The starting design is a 112-residue nanobody that sits against the strands and loops of a WYL domain-containing protein from Bacteroidota. All structures and binding outcomes here are computed, and none has been tested by experiment.

Target sequence: MIALLTDAIQSQLLIEFEYDGGLRVVEPHCHGTSSKGNHVLRAYQVDGYSSTGKMGWKLYDVSKITSITVQEEKFLTLRPDYSRGDKGMVSIYHEL

Starting nanobody, numbered sequentially: EVQLVESGGGLVQAGGSLRLSCVASGINIERYAHAWYRQPPGNERDWVATINRYGTNYADSVKGRFTVSRDNAKNTLYLQMNSLEPEDTATYYCWDARHDIWGQGTLVTVSS

This is the structural model for those sequences.
């Protein structure tokens, strides 16, 4: 999982996965370890299920991700409000 | 160039209906999530409705009155607004999640 997410982030590829009630399509920007020791992914959701109905920035618990597919489609630019050094992570495996 | 253009706004009496349109160019409206937001006079932009691959979602304040849809042949996103209330007065914007692109907005005024 760490190598898969690192590659998707580094290559700026969209990913699709099952998470809490449905499929998500996201732009992965950063992954690392939270203060609770969980592997977490910071990604911008562009399609799929959302409990609030809103797209945008999400922080996913990687242990709850299933059926992950790395797509061939790239996201060419980073989201303008993205910042390195994600405050939700105490350690970062890879970031854009 | 990705572009979104809203239309269909205007003045309407409380209890009335309007249908807003958002014509997309440079993208396929069927792909990825699209949404309606609104900005009441002197207030922040609020989420109204989203359409995505799973279907539609609505803010609590508009559930049962508003319907979001898209017509792939016309590359157009719609917002059907029924049972309009003065509190629905706002500039309405469509949004493309994939490219973070907004339209210029269309004004809806609901008189009591």
């Amino acid at each position: 999982m760490i190598a898969l997410l690192t590659d998707a982030i580094q290559s700026q590829l969209l990913i699709e996965f099952e998470y809490d009630g449905g499929l998500r399509v996201v732009e992965p920007h950063c992954h690392g370890t939270s203060s609770k020791g969980n592997h977490v992914l910071r990604a911008y959701q562009v399609d799929g299920y959302s409990s609030t109905g809103k797209m945008g920035w999400k922080l996913y618990d990687v242990s709850k991700i299933t059926s992950i597919t790395v797509q061939e489609e790239k996201f060419l630019t980073l989201r303008p409000d993205y910042s390195r050094g994600d405050k939700g992570m105490v350690s970062i495996y890879h970031e854009l | 160039e990705v572009q979104l253009v809203e239309s269909g706004g205007g003045l309407v009496q409380a209890g009335g209906s309007l249908r807003l349109s958002c014509v997309a160019s440079g993208i396929n409206i069927e792909r990825y999530a699209h949404a309606w937001y609104r900005q009441p006079p002197g207030n922040e932009r609020d989420w109204v409705a989203t359409i995505n691959r799973y279907g539609t979602n609505y803010a609590d304040s508009v559930k049962g009155r508003f319907t979001v849809s898209r017509d792939n042949a016309k590359n157009t996103l719609y917002l059907q607004m029924n049972s309009l209330e003065p509190e629905d007065t706002a500039t309405y914007y469509c949004w493309d999640a994939r490219h973070d692109i907004w339209g210029q907005g269309t004004l809806v005024t609901v008189s009591s």

In CDR1, binder R31 forms a salt bridge with target E73, Y32 lies across target L14, V25 and V46, and A33 bonds backbone to backbone with V46. In CDR2, binder R53 pairs with target E16, while framework W47 rests against target G53 and K54. In CDR3, binder A97 touches target V46 and M55, and R98 pairs with target E27 and E73.

Y54F is predicted to leave affinity about as it is. Without its hydroxyl, this CDR2 ring keeps target L23 and Y49 and trades G22 for G48, so the hydroxyl seems dispensable here. The starting design remains the current lead.

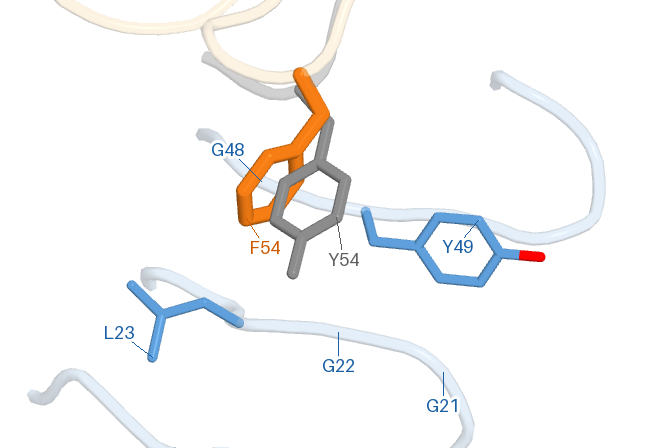
Y54F beside target L23, G48 and Y49, with the old side chain gray, the new one orange and target residues blue. Dashes in these pictures mark polar contacts in a single prediction; the discussion ignores those that don't recur across predictions.

Were the binder to take on Y32R+N57V+W95Y, the predicted result would be a large loss of binding. Binder R32 pairs with target E73 but gives up the tyrosine's hydrophobic contacts, and Y95 only grazes the target. Binder R31 loses its salt bridge, and A33 and R53 lose their backbone bonds to target V46 and D47, suggesting wider disruption.

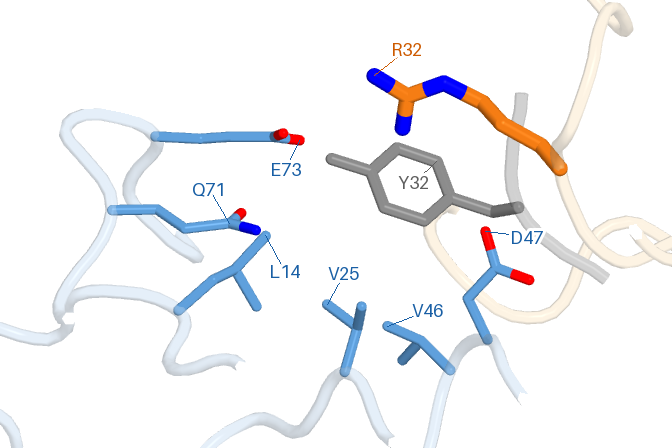
Y32R with target L14, V25, V46 and E73.

The A97V variant outperforms the current lead in predicted binding. Valine keeps alanine's contacts with target V46 and M55 and its backbone bond to R79, although binder W95 loses touch with M55. The extra methyl groups probably fill this hydrophobic spot better. A97V is carried forward.

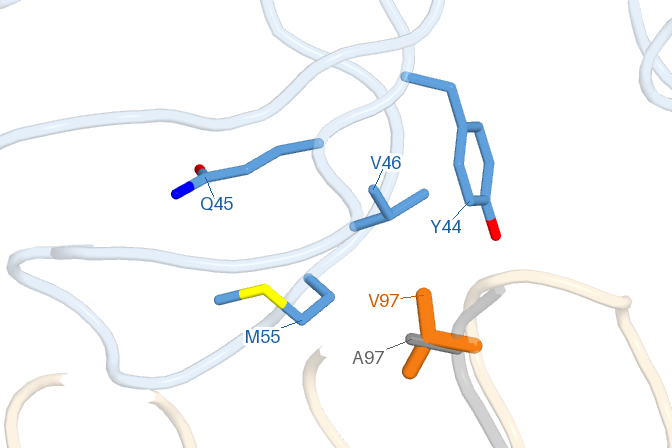
A97V with target Y44, V46 and M55.

The modelled interaction suffers badly with N57H+W95I+R98M. No reliable binding arrangement emerges, so the new contacts are unknown. The mutations remove binder R98's salt bridges to target E27 and E73 and the W95 ring beside target Y44, but their effects cannot be separated.

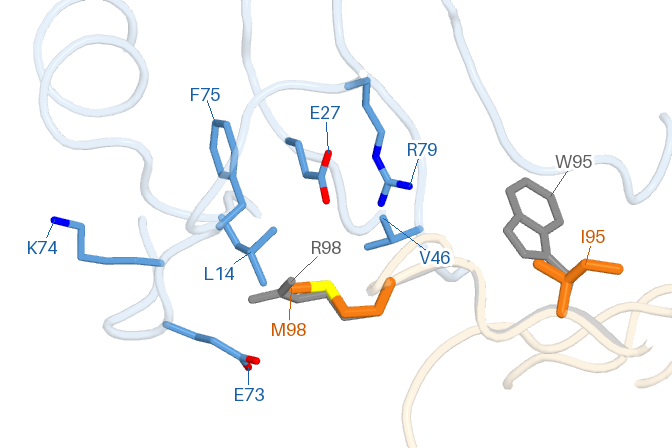
R98M and W95I with target E27, V46, E73 and F75.

A33R+Y54I+V97P sharply weakens predicted affinity, and the binder cannot be placed with confidence. Binder A33 and V97 both lie against target V46 and M55, where a long arginine may not fit and proline would restrict the backbone.

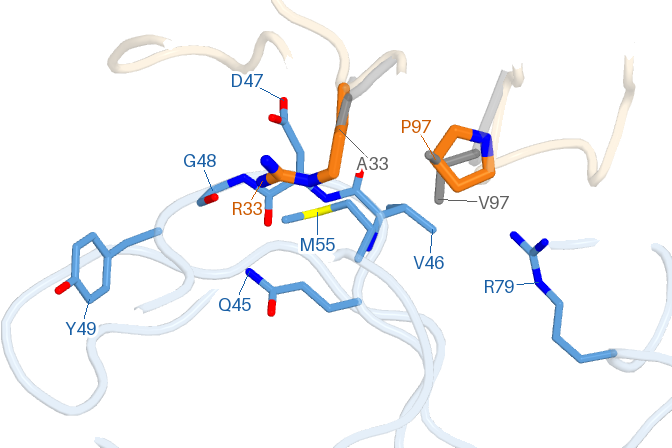
A33R and V97P laid onto the earlier design's pose, near target V46, M55 and R79.

Adopting T50V+R53I would bring a predicted loss of binding. Binder V50 still touches target G53 but lacks the hydroxyl that bonded to its backbone. Binder I53 contacts target L23, D47 and G48 but cannot pair with E16. Either lost polar contact could be responsible.

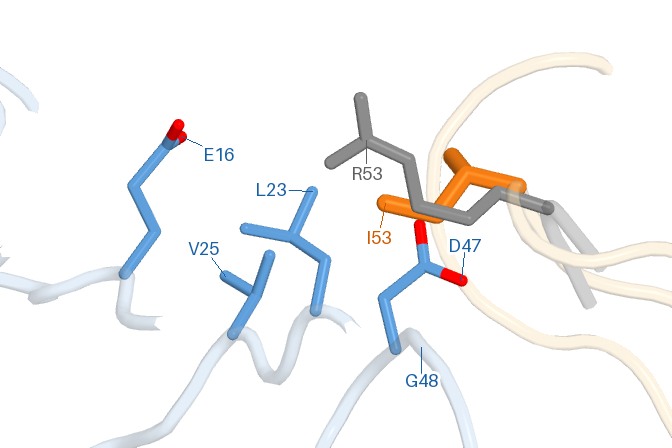
R53I with target E16, L23, D47 and G48.

The T50H+R53K+V97Q variant falls far below the current lead in computed binding and has no dependable pose. Lysine preserves the charge facing target E16, but histidine is bulkier than the threonine beside target G53, and glutamine brings a polar group to V46 and M55. Any of these may contribute.

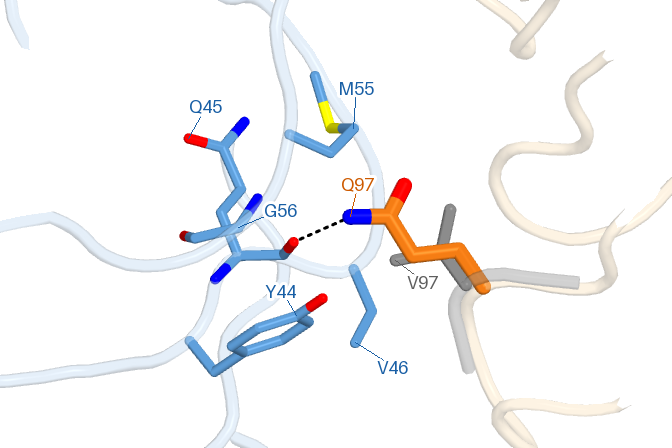
V97Q with target Y44, V46 and M55.

With Y54F+N57L, the predicted interaction suffers greatly. Binder F54 loses target Y49 and a hydrogen bond to the L23 backbone that tyrosine makes in the current lead. Binder L57 still touches target G53, while R53 loses its backbone bond to target D47. Y54F alone was neutral, which casts suspicion on N57L, although that comparison preceded A97V.

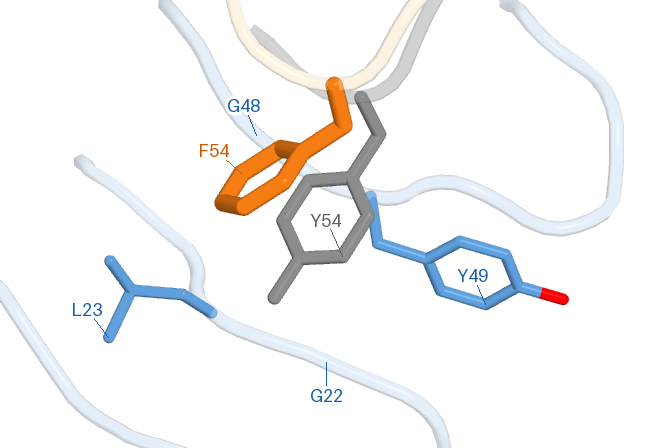
Y54F with target L23, G48 and Y49.

Y54P+N57D+R98Y improves predicted affinity. Binder Y98 gives up arginine's salt bridges and its contact with target F75, but stays against L14 and V46 and hydrogen bonds to E73. Binder P54 retains target G48 and Y49, and D57 retains G53. The salt bridges thus appear replaceable, though no single mutation can be credited. This variant becomes the current lead.

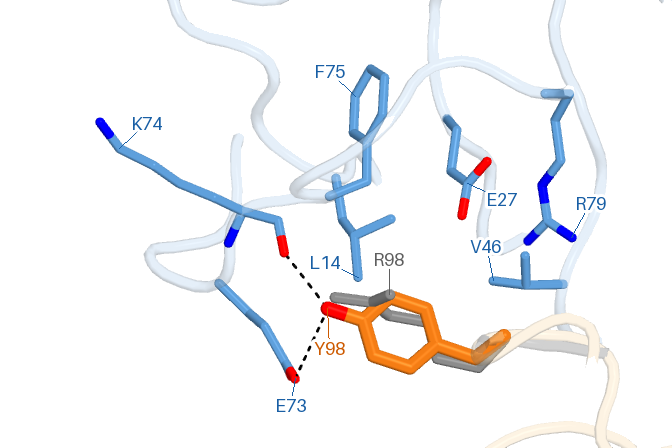
R98Y with target L14, E27, V46 and E73.

Introducing Y32F would bring essentially no change in predicted binding. The ring loses target V25 and E73, including the hydroxyl's hydrogen bond, but keeps L14 and V46 and bonds to D47 through its backbone. The ring seems to matter more than the hydroxyl. The current lead retains Y32.

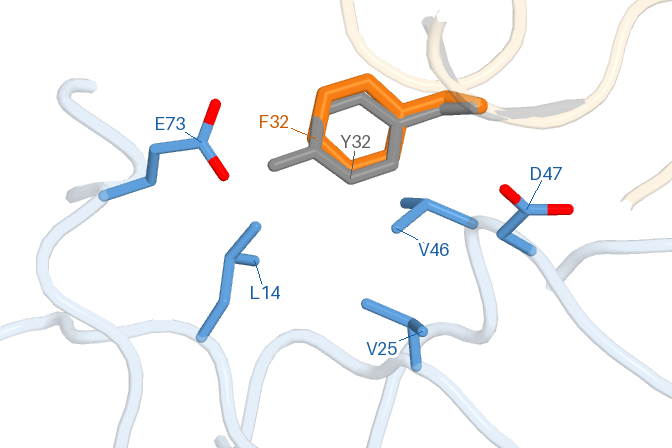
Y32F with target L14, V46, D47 and E73.

The R31F+Y32R variant underperforms the current lead in modelled binding. Binder F31 merely brushes target E73, and R32 takes over the salt bridge and bonds to target Q71. Contact with target L14 and V25 is lost at position 32, so moving the charge apparently does not make up for the ring.

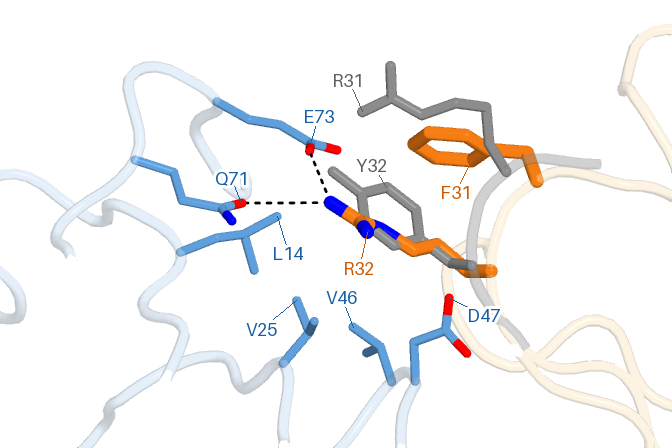
Y32R and R31F with target L14, V25, Q71 and E73.

The computed interaction suffers severely with A33F+R53K, and no credible complex forms. A phenyl ring may crowd the spot where the binder backbone meets target V46, though lysine could also serve target E16 less well than arginine.

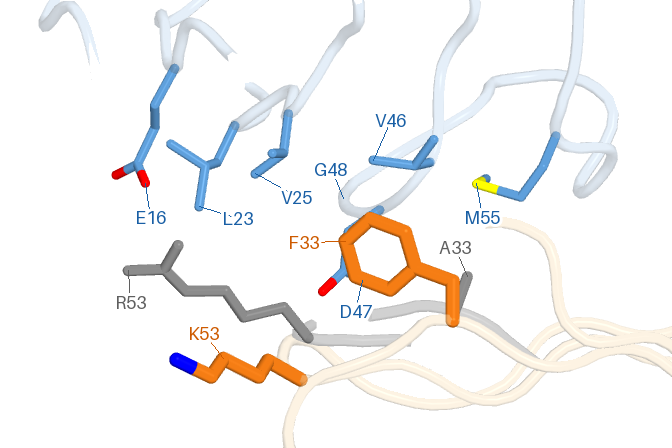
A33F and R53K laid onto the earlier design's pose, near target E16, V46 and M55.

R53D weakens predicted affinity. Aspartate makes backbone-mediated bonds with target D47 and G48 but loses the E16 salt bridge and L23 contact, and binder P54 slips off target Y49. This acidic patch probably prefers a positive partner.

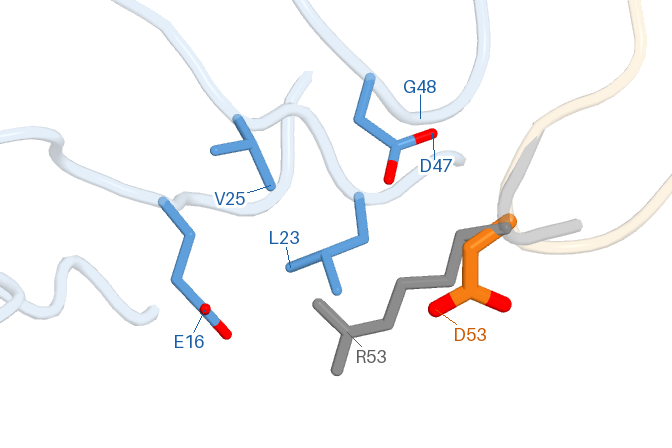
R53D with target E16, L23, D47 and G48.

With D100E, the expected result would be a large loss of binding, without a trustworthy pose. Binder D100, in CDR3, only skims target R79 and P80, and glutamate keeps its charge, so the contacts do not explain this outcome.

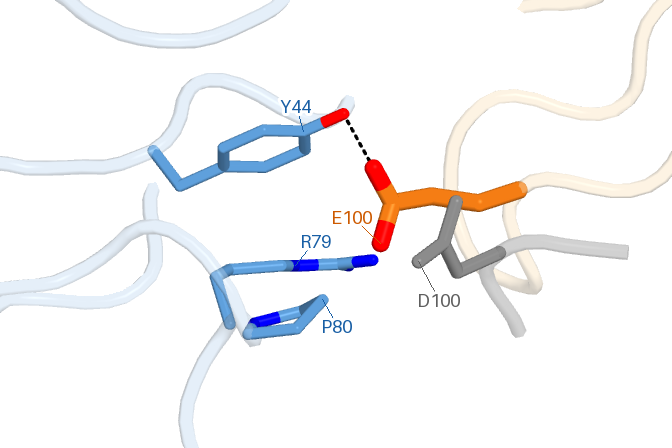
D100E with target Y44, R79 and P80.

The V97M variant trails the current lead by a wide margin in predicted binding and yields no reliable placement. Methionine is hydrophobic but longer than valine, suggesting that space beside target V46 and M55 is limited.

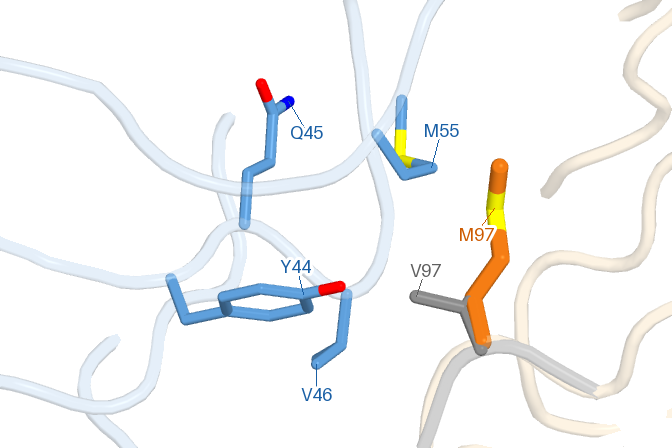
V97M laid onto the earlier design's pose, near target Y44, V46 and M55.

The modelled interaction suffers heavily with R31K+A33D, leaving the binding position uncertain. Lysine could in principle still pair with target E73. Aspartate is the likelier problem, since it puts a charge against hydrophobic target V46 and M55, but neither mutation is tested alone.

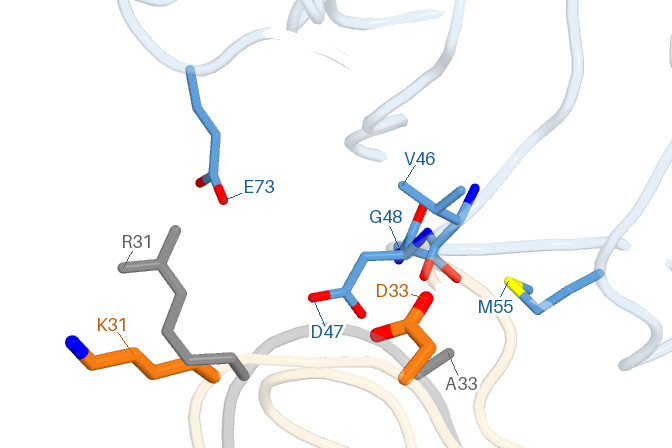
A33D and R31K laid onto the earlier design's pose, near target V46, M55 and E73.

P54V+Y98F improves predicted affinity. Binder V54 adds target L23 to its G48 and Y49 contacts. Binder F98 drops the hydrogen bonds to target E73 and K74 but gains contact with F75, and binder Y32 gains a backbone bond to target D47. Better hydrophobic packing plausibly outweighs the lost bonds. Both mutations are kept.

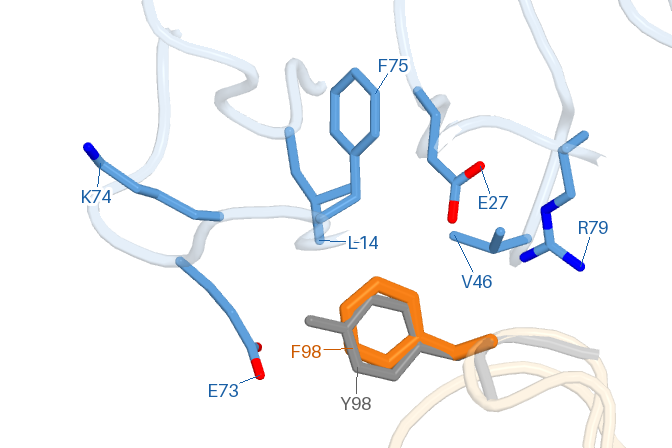
Y98F with target L14, V46, E73 and F75.

This variant, Y54V+N57D+A97V+R98F relative to the start, is the best overall. It has a confidently modelled interface and is predicted to bind far better than the starting design.

Final sequence: EVQLVESGGGLVQAGGSLRLSCVASGINIERYAHAWYRQPPGNERDWVATINRVGTDYADSVKGRFTVSRDNAKNTLYLQMNSLEPEDTATYYCWDVFHDIWGQGTLVTVSS

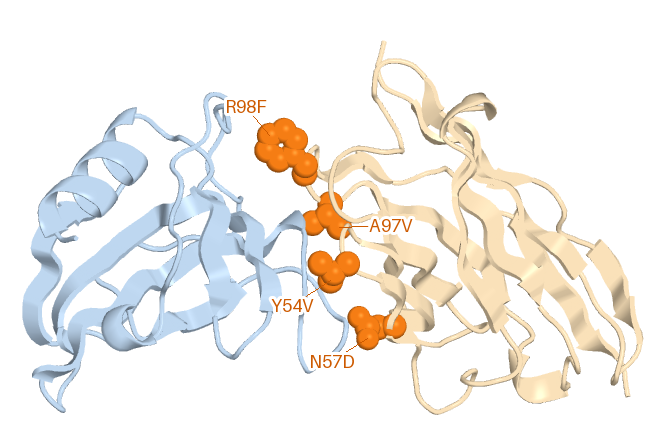
The final complex, with the target pale blue, the binder pale orange and side chains that differ from the start as orange spheres.

The predictions favor a binder that covers the hydrophobic surface around target V46 with well-sized side chains. Aromatic rings at binder positions 32 and 98 suit target L14 and V46, and neither appears to need a hydroxyl. Small residues suit the V46 and M55 side, with alanine at binder 33 and valine at 97. Backbone bonds to target V46, D47, G48 and R79 accompany this packing.

Around that core, the favored design has binder R53 facing target E16 and R31 facing E73, with T50 bonding to the target G53 backbone. Valine at binder 54 and aspartate at 57 fit, although both arrived with other mutations. The predictions argue against methionine at 97, aspartate at 53 and glutamate at 100. On weaker evidence from combined mutations, they also disfavor bulk or charge at 33, arginine at 32 and hydrophobic residues at 57.